# A nanobody against the helical face of SdhE

The target is SdhE, an FAD assembly factor from Methylococcaceae.

Target sequence: MSKTDKQLRWRCRRGSREMELMLMGYLEHGYQHAPAAVQTAFRRLLELPEDQLQRCLLGQQSGIDAELAALVQQIRTAFSAGA

The binding site is mostly helical. On one side lie target residues M22, G25, Y26, H29, G30 and H33, with P35 in a nearby loop and V38 just beyond it. On the other runs the C-terminal helix, from A70 to G82. The binder is a nanobody of 119 residues, numbered sequentially rather than by an antibody scheme.

Starting design: QVQLQESGGGLVQAGGSLRLSCAASGSIFVVPRMGWYRQAPGKLRELVAAINMFERTKYADSVKGRFTISRDNAKNTVYLQMNSLKAEDTAVYYCNADNGIDLSTVDYWGQGTQVTVSS

This is the structural model for those sequences.
Amino acid sequence: MSKTDKQLRWRCRRGSREMELMLMGYLEHGYQHAPAAVQTAFRRLLELPEDQLQRCLLGQQSGIDAELAALVQQIRTAFSAGA
Amino acid sequence: QVQLQESGGGLVQAGGSLRLSCAASGSIFVVPRMGWYRQAPGKLRELVAAINMFERTKYADSVKGRFTISRDNAKNTVYLQMNSLKAEDTAVYYCNADNGIDLSTVDYWGQGTQVTVSS
């Protein structure tokens, strides 16, 4: 596991188990297959203030640009589907 | 926007196996959920199996233990391994992709591939 992968995994850790599962799940299953722009968007997502990130992932999306909103919706859809 | 291409259907004797594939194109995202539905003549389309981006799965009771769904996120491709096939599995099998853009989820469907199980 590269130093960059360890840093990204560290940054996915949250006080909320649900948020951590969403972020780490995307890192494990989506991130490496995503275009560079989407990868950059994921890194930006991880840098949001915790309360804003929580609202985006678990509540009503607000205060984020269209690129982040699209990524958040993909993560939420994948997680909530359960299959 | 998303296009689905199915393959792998055909004629097989009862007890045999087939593997269906479906590749999704036209999306820059890993598709959040993909799956297989089937429709036999005179019946409603029914869920066979679904798998999300995190590889969690759901199966119809009638196929549990015989069918296995899997995916390759790098290729946005979903697979259905069908073992121990029975005559009642005869149907057109449809690939489905759900990208969850809003609350009224927009589904994409393949054209279908015929699976015929002879007794």
């Amino acid at each position: 596991m590269s130093k960059t992968d360890k840093q990204l995994r560290w940054r996915c850790r949250r006080g909320s188990r649900e948020m951590e599962l969403m972020l780490m799940g995307y890192l494990e299953h989506g991130y490496q297959h995503a275009p560079a722009a989407v990868q950059t968007a994921f890194r930006r997502l991880l840098e949001l203030p915790e309360d804003q990130l929580q609202r985006c992932l678990l509540g009503q999306q607000s205060g984020i640009d269209a690129e982040l909103a699209a990524l958040v919706q993909q993560i939420r859809t994948a997680f909530s589907a359960g299959a | 926007q998303v296009q689905l291409q199915e393959s792998g259907g055909g004629l097989v004797q009862a007890g045999g196996s087939l593997r269906l594939s479906c590749a999704a194109s036209g999306s820059i995202f890993v598709v959040p959920r993909m799956g297989w539905y089937r429709q036999a003549p005179g019946k409603l389309r029914e869920l066979v199996a679904a798998i999300n981006m995190f590889e969690r799965t759901k199966y119809a009771d009638s196929v549990k233990g015989r069918f296995t769904i899997s995916r390759d996120n790098a290729k946005n491709t979903v697979y259905l391994q069908m073992n121990s096939l029975k005559a009642e599995d005869t149907a057109v099998y449809y690939c489905n992709a759900d990208n969850g853009i809003d609350l009224s989820t927009v589904d994409y469907w393949g054209q279908g591939t015929q699976v015929t199980v002879s007794s």

All structures and binding outcomes here come from computer prediction, not from experiment. Each step mutates the working design, the best nanobody so far, and is judged against it.

## CDR1 and CDR2 across the helices

Step 1 combines P32Y in CDR1 with R56L in CDR2. The predicted consequence is weakened binding. In the starting design, P32 rests on target Q74, T77 and A78, and R56 on target G82. The variant cannot be placed reliably on the target. Tyrosine may fit poorly where a compact proline lay, but the two mutations cannot be judged separately.

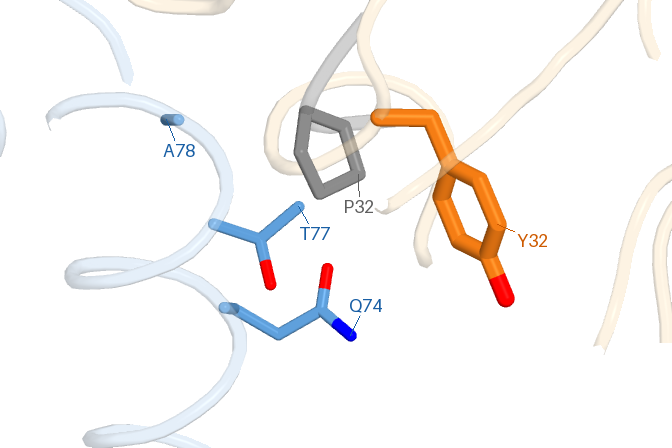
P32Y, laid onto the earlier design's pose, with the old side chain gray, the new one orange and target Q74, T77 and A78 blue. Each close-up shows one of several predicted models, with close polar atoms joined by dashes; only those that persist from model to model count as bonds in the text.

If you make F54S and K58I in CDR2, as in step 2, predicted binding goes down. F54 covers target G25, H29, A78 and F79, while K58 touches target A83. The pair trades an aromatic ring for a small polar group and removes a charge. No dependable pose emerges to show which matters.

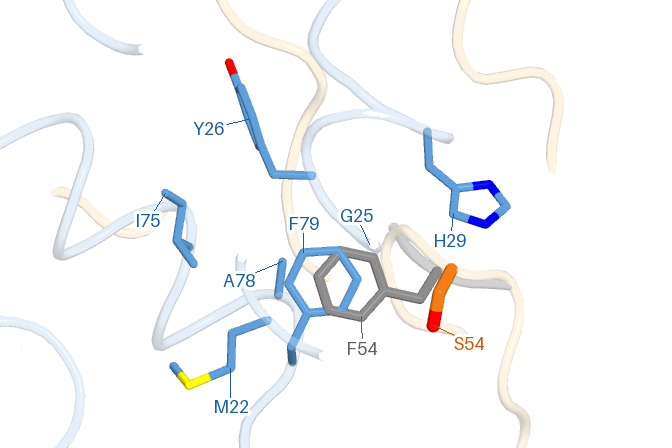
F54S near target G25, H29, A78 and F79.

After I51G in CDR2, step 3, modelled binding is on par with that of the working design. I51 only grazes target A83, so there is little contact to lose. The variant's pose is uncertain, however, which leaves the tie in some doubt, and I51 stays.

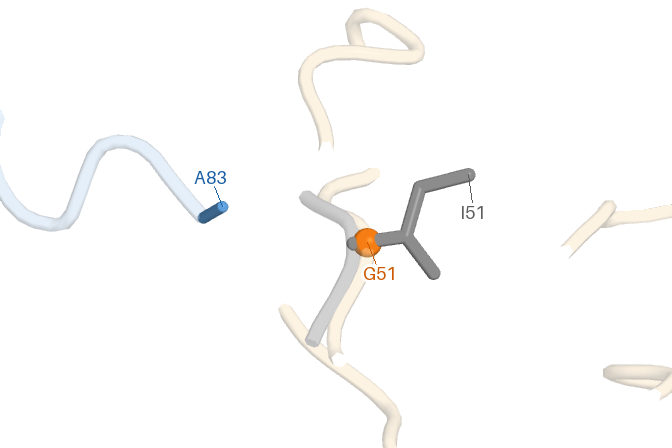
I51G beside target A83.

## CDR3 beside Q73 and T77

Step 4 introduces D98I and S104T in CDR3, and the predicted consequence is greatly strengthened binding. Position 98 brushes target T77 both before and after. S104 has no stable contact, whereas T104 forms a backbone hydrogen bond with target Q73. Binder N52 also exchanges a contact with target A83 for one with G82.

Both new side chains are β-branched, which restricts backbone motion, so they may settle the loop against the helix. Removing the aspartate's charge could also help. Neither mutation is tested alone, and both enter the working design.

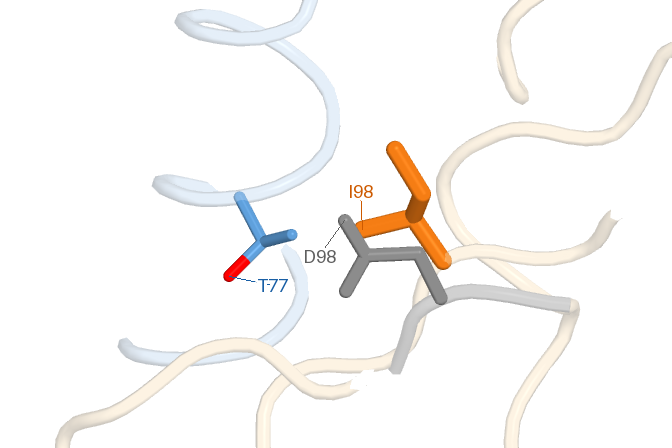
D98I beside target T77.

## CDR1 between V38 and the C-terminal helix

If you make I28R and F29S in step 5, expected binding drops sharply. I28 lightly touches target P35 and V38, and F29 nestles among target V38, A70, L71 and Q74. The variant has no trustworthy pose. A charge and a hydroxyl probably make poor partners for this largely nonpolar patch.

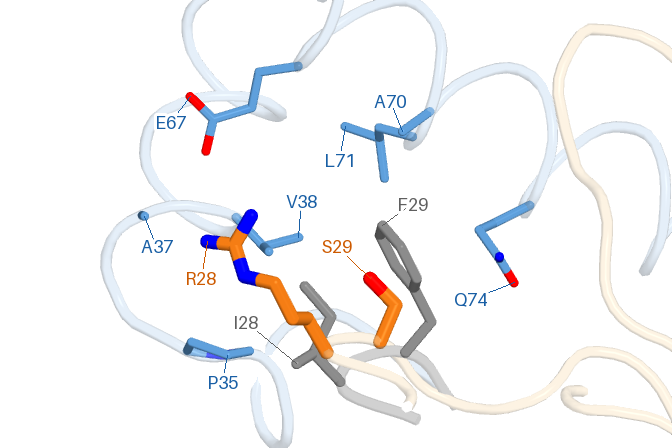
I28R and F29S near target P35, V38, A70, L71 and Q74.

With P32I and F54I, step 6, computed binding is far worse than that of the working design. These mutations replace both the proline on target Q74, T77 and A78 and the ring beside target H29 and F79. Isoleucine keeps each position hydrophobic but changes its shape, and the complex no longer takes a clear form.

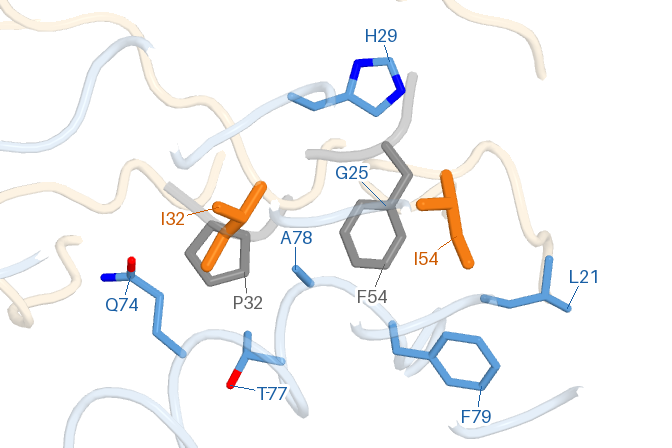
P32I and F54I near target G25, H29, Q74, T77, A78 and F79.

Step 7 makes V30Y alone, with greatly weakened binding as the predicted consequence. V30 sits at the edge of contact with target H29, G30, H33 and Q74. The variant's position is unresolved, but a reasonable inference is that the space is too tight for tyrosine. Light contact need not mean spare room.

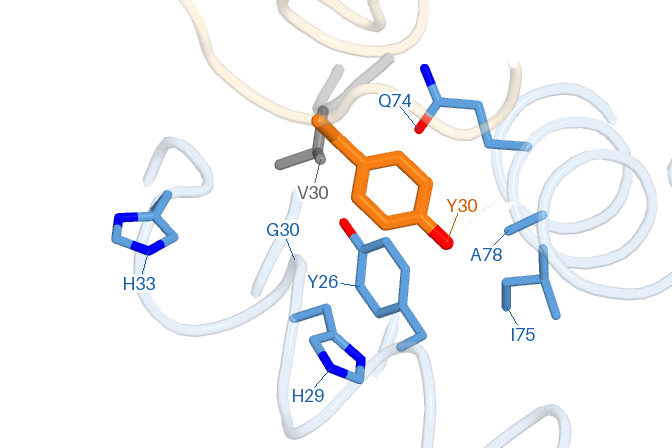
V30Y among target H29, G30, H33 and Q74.

If you make P32I by itself, in step 8, modelled binding falls steeply. Again no reliable pose is found, so this mutation could account for step 6 without F54I. Proline both restrains its own backbone and presents a small ring to target Q74, T77 and A78. Isoleucine probably cannot reproduce that combination.

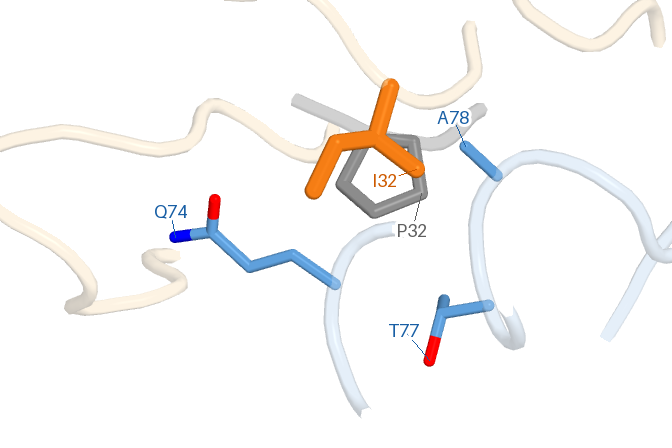
P32I against target Q74, T77 and A78.

## The C-terminal helix and its partners

After N99L in CDR3, step 9, predicted binding is better than that of the working design. N99 hydrogen-bonds to target Q74, whereas L99 merely skims Q74 and T77. Contacts appear elsewhere, though: binder V30 meets target G30, binder M53 meets target H29, and binder L103 makes a backbone hydrogen bond with target Q73.

An exposed hydrogen bond competes with water and may be worth little, so giving it up for better overall seating is a plausible trade. N99L is carried forward.

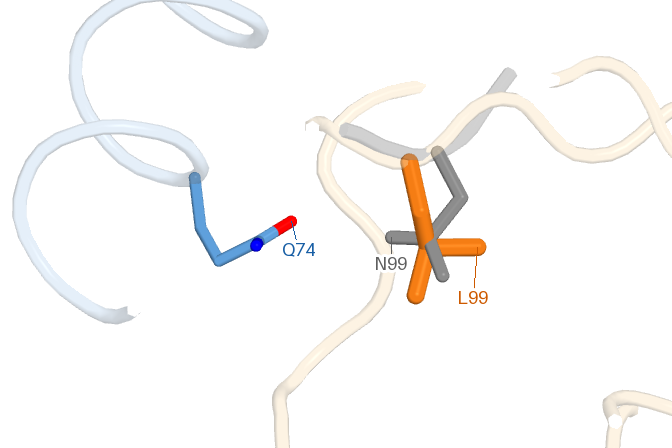
N99L beside target Q74.

Step 10 pairs R33V in CDR1 with L103G in CDR3, and the predicted consequence is strengthened binding. By now R33 lies against target A83 and hydrogen-bonds to its backbone. V33 instead makes faint contact with target T77, A78 and A81. G103 loses the backbone bond that L103 made with target Q73 and remains only just in touch.

These thinner contacts do not explain the gain. A short valine may suit the small side chains of the helix, or glycine may ease the turn of CDR3. Both mutations join the working design.

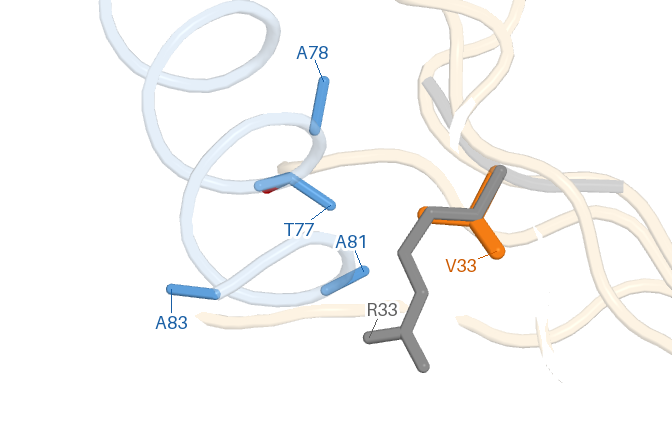
R33V near target T77, A78, A81 and A83.

If you make F29Y and the reversal G103L in step 11, expected binding goes down. Y29 keeps the phenylalanine's contacts with target V38, A70, L71 and Q74, and L103 recovers its backbone bond to target Q73. The added hydroxyl may be costly to bury, or the loop may prefer glycine. The contacts alone cannot decide.

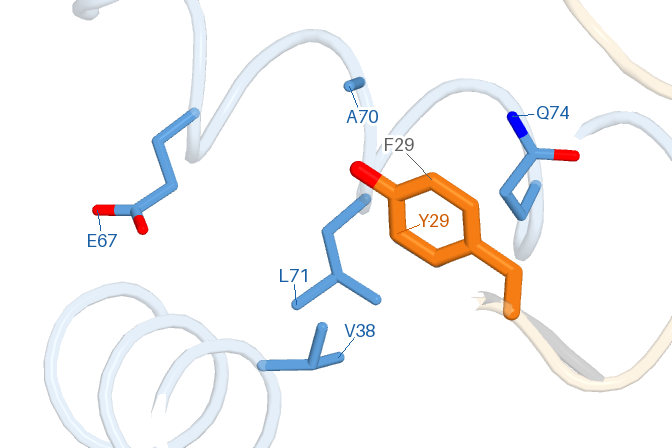
F29Y among target V38, A70, L71 and Q74.

Following G100E and T105W in CDR3, step 12, computed binding is much worse than that of the working design. E100 retains the glycine's backbone hydrogen bond to target Q74, leans on Q73 and hydrogen-bonds to T77. T105 scarcely reaches target T77, while W105 hydrogen-bonds to it and lies against both T77 and A81. The interface looks richer, but the larger side chains may strain the loop.

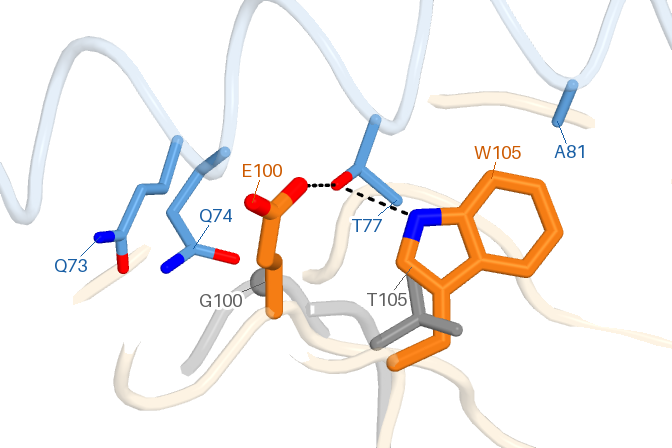
G100E and T105W along target Q73, Q74, T77 and A81.

## The H29 side and the neighbouring loops

Step 13 combines F54M in CDR2 with G100L in CDR3. The predicted consequence is severely weakened binding. M54 covers the same target residues as F54, namely G25, H29, A78 and F79, although binder E55 loses touch with H29. L100 keeps the backbone bond to target Q74 and adds contact with Q73. As in step 12, a side chain at position 100 accompanies a large loss, hinting that the loop needs glycine's backbone freedom.

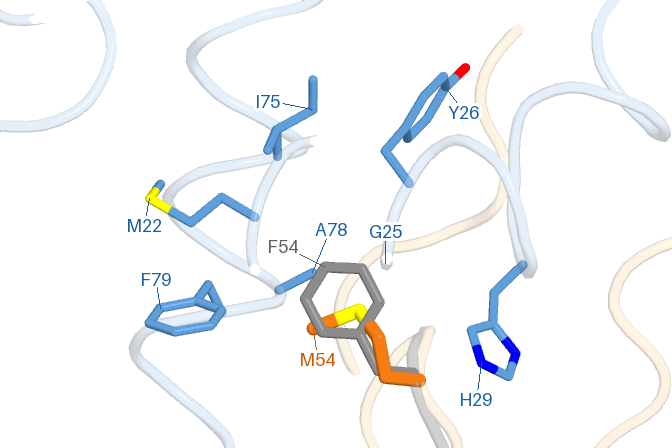
F54M near target G25, H29, A78 and F79.

If you make F54G alone, in step 14, modelled binding stays about where it is. G54 retains only marginal contact with target H29 and F79, and binder E55 again leaves H29. Binder M53, however, now reaches target F79, which may compensate.

The ring therefore appears dispensable in this design, despite its broad contact. That shifts suspicion in steps 2 and 13 toward the partner mutations, although glycine may be tolerated where serine or methionine is not. The working design keeps F54.

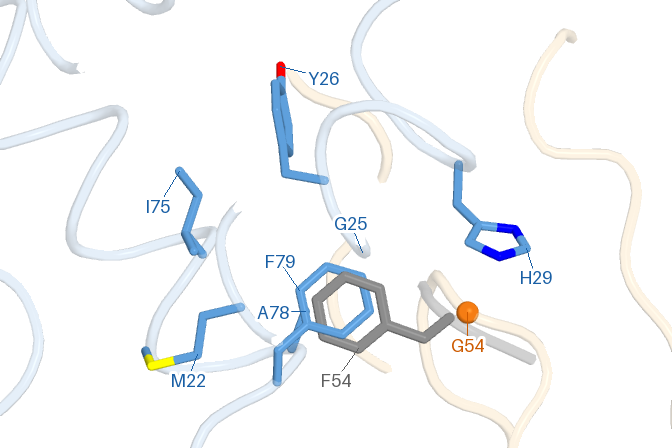
F54G near target G25, H29, A78 and F79.

With V33Y in CDR1 and G100S in CDR3, step 15, predicted binding is worse than that of the working design. Y33 settles on target A81 in place of the valine's light contacts with T77, A78 and A81. S100 keeps the backbone bond to target Q74 and both touches and hydrogen-bonds to Q73, but binder D102 loses its backbone bond to Q73. Even a small side chain at position 100 may disturb the loop, though the tyrosine could also be responsible.

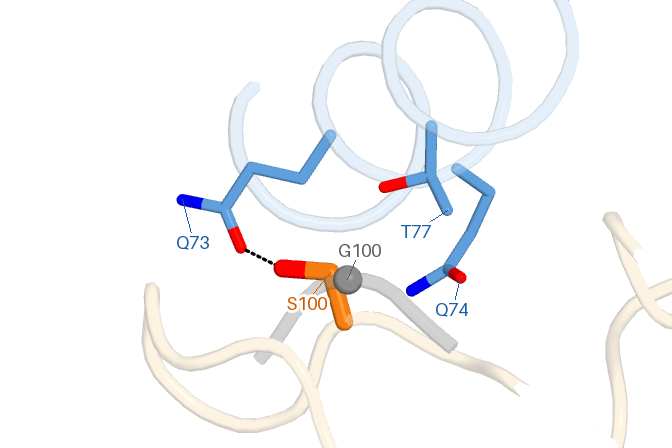
G100S beside target Q73, Q74 and T77.

Step 16 makes F29W in CDR1 and M53F in CDR2, and the predicted consequence is much weaker binding. W29 keeps contact with target V38 but loses A70, L71 and Q74. F53 still touches target Y26 and H29, but trades A78 for G30.

The surroundings shift too. Binder V30 moves from target G30 to Y26 and Q74, and binder N52 gains a hydrogen bond to the backbone of target G82. Binder I28 leaves target V38, and binder D102 loses its bond to target Q73. The two bulkier side chains seem to push the nanobody out of its former seat.

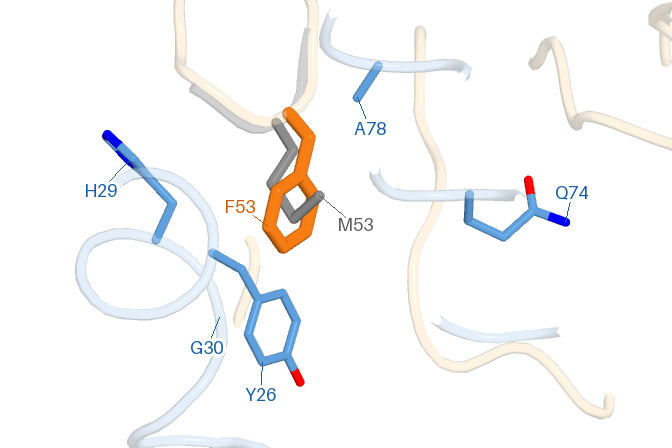
M53F near target Y26, H29, G30 and A78.

If you make P32E in CDR1, step 17, expected binding falls a long way. The proline's fit against target Q74, T77 and A78 gives way to a complex with no settled pose. Glutamate is flexible and charged, quite unlike isoleucine or tyrosine, which suggests that the shared problem is the loss of proline itself.

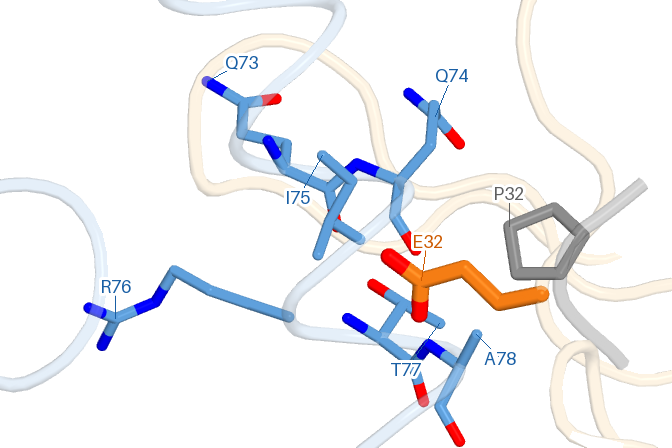
P32E, laid onto the earlier design's pose, near target Q74, T77 and A78.

## The resulting complex

The best design is the one from step 10, carrying R33V, D98I, N99L, L103G and S104T. It is predicted to bind far better than the starting nanobody, and its interface is modelled with confidence.

Final design: QVQLQESGGGLVQAGGSLRLSCAASGSIFVVPVMGWYRQAPGKLRELVAAINMFERTKYADSVKGRFTISRDNAKNTVYLQMNSLKAEDTAVYYCNAILGIDGTTVDYWGQGTQVTVSS

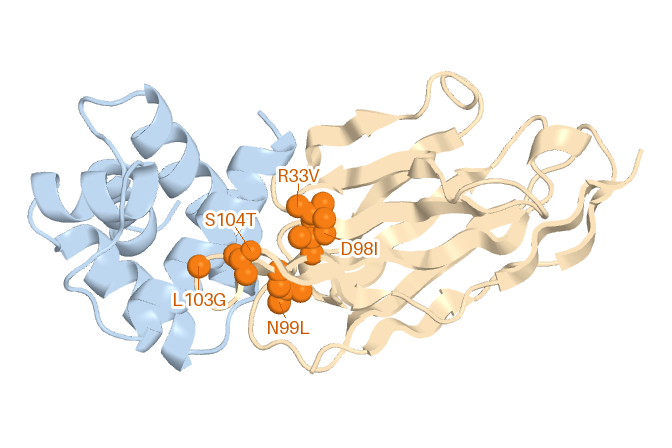
The whole final complex, with the target pale blue, the binder pale orange and the side chains that differ from the start shown as orange spheres.

## What this target wants from a binder

The predictions favor a compact, nonpolar CDR1. Binder P32, on target Q74, T77 and A78, is the clearest requirement, and V30 should stay small beside target G30. I28 and F29 suit the hydrophobic patch around target V38, with phenylalanine apparently the best fit tried, although every replacement of these two came in a pair.

In CDR2, M53 supplies a flexible hydrophobic side chain against target Y26, H29 and A78, while N52 hydrogen-bonds to the backbone of A78. F54 covers the adjacent surface but can give way to glycine. From the framework, N73 hydrogen-bonds to the backbone of target H29 and joins A74 against target H33.

CDR3 holds the C-terminal helix through backbone hydrogen bonds, from G100 to target Q74 and from I101 and D102 to target Q73. The predictions favor leucine at 99, the pairings of I98 with T104 and V33 with G103, and probably glycine at 100. They argue against replacing P32, making positions 28 and 29 polar, crowding 29, 30 or 53 with larger rings, or enlarging CDR3 side chains simply to add contacts.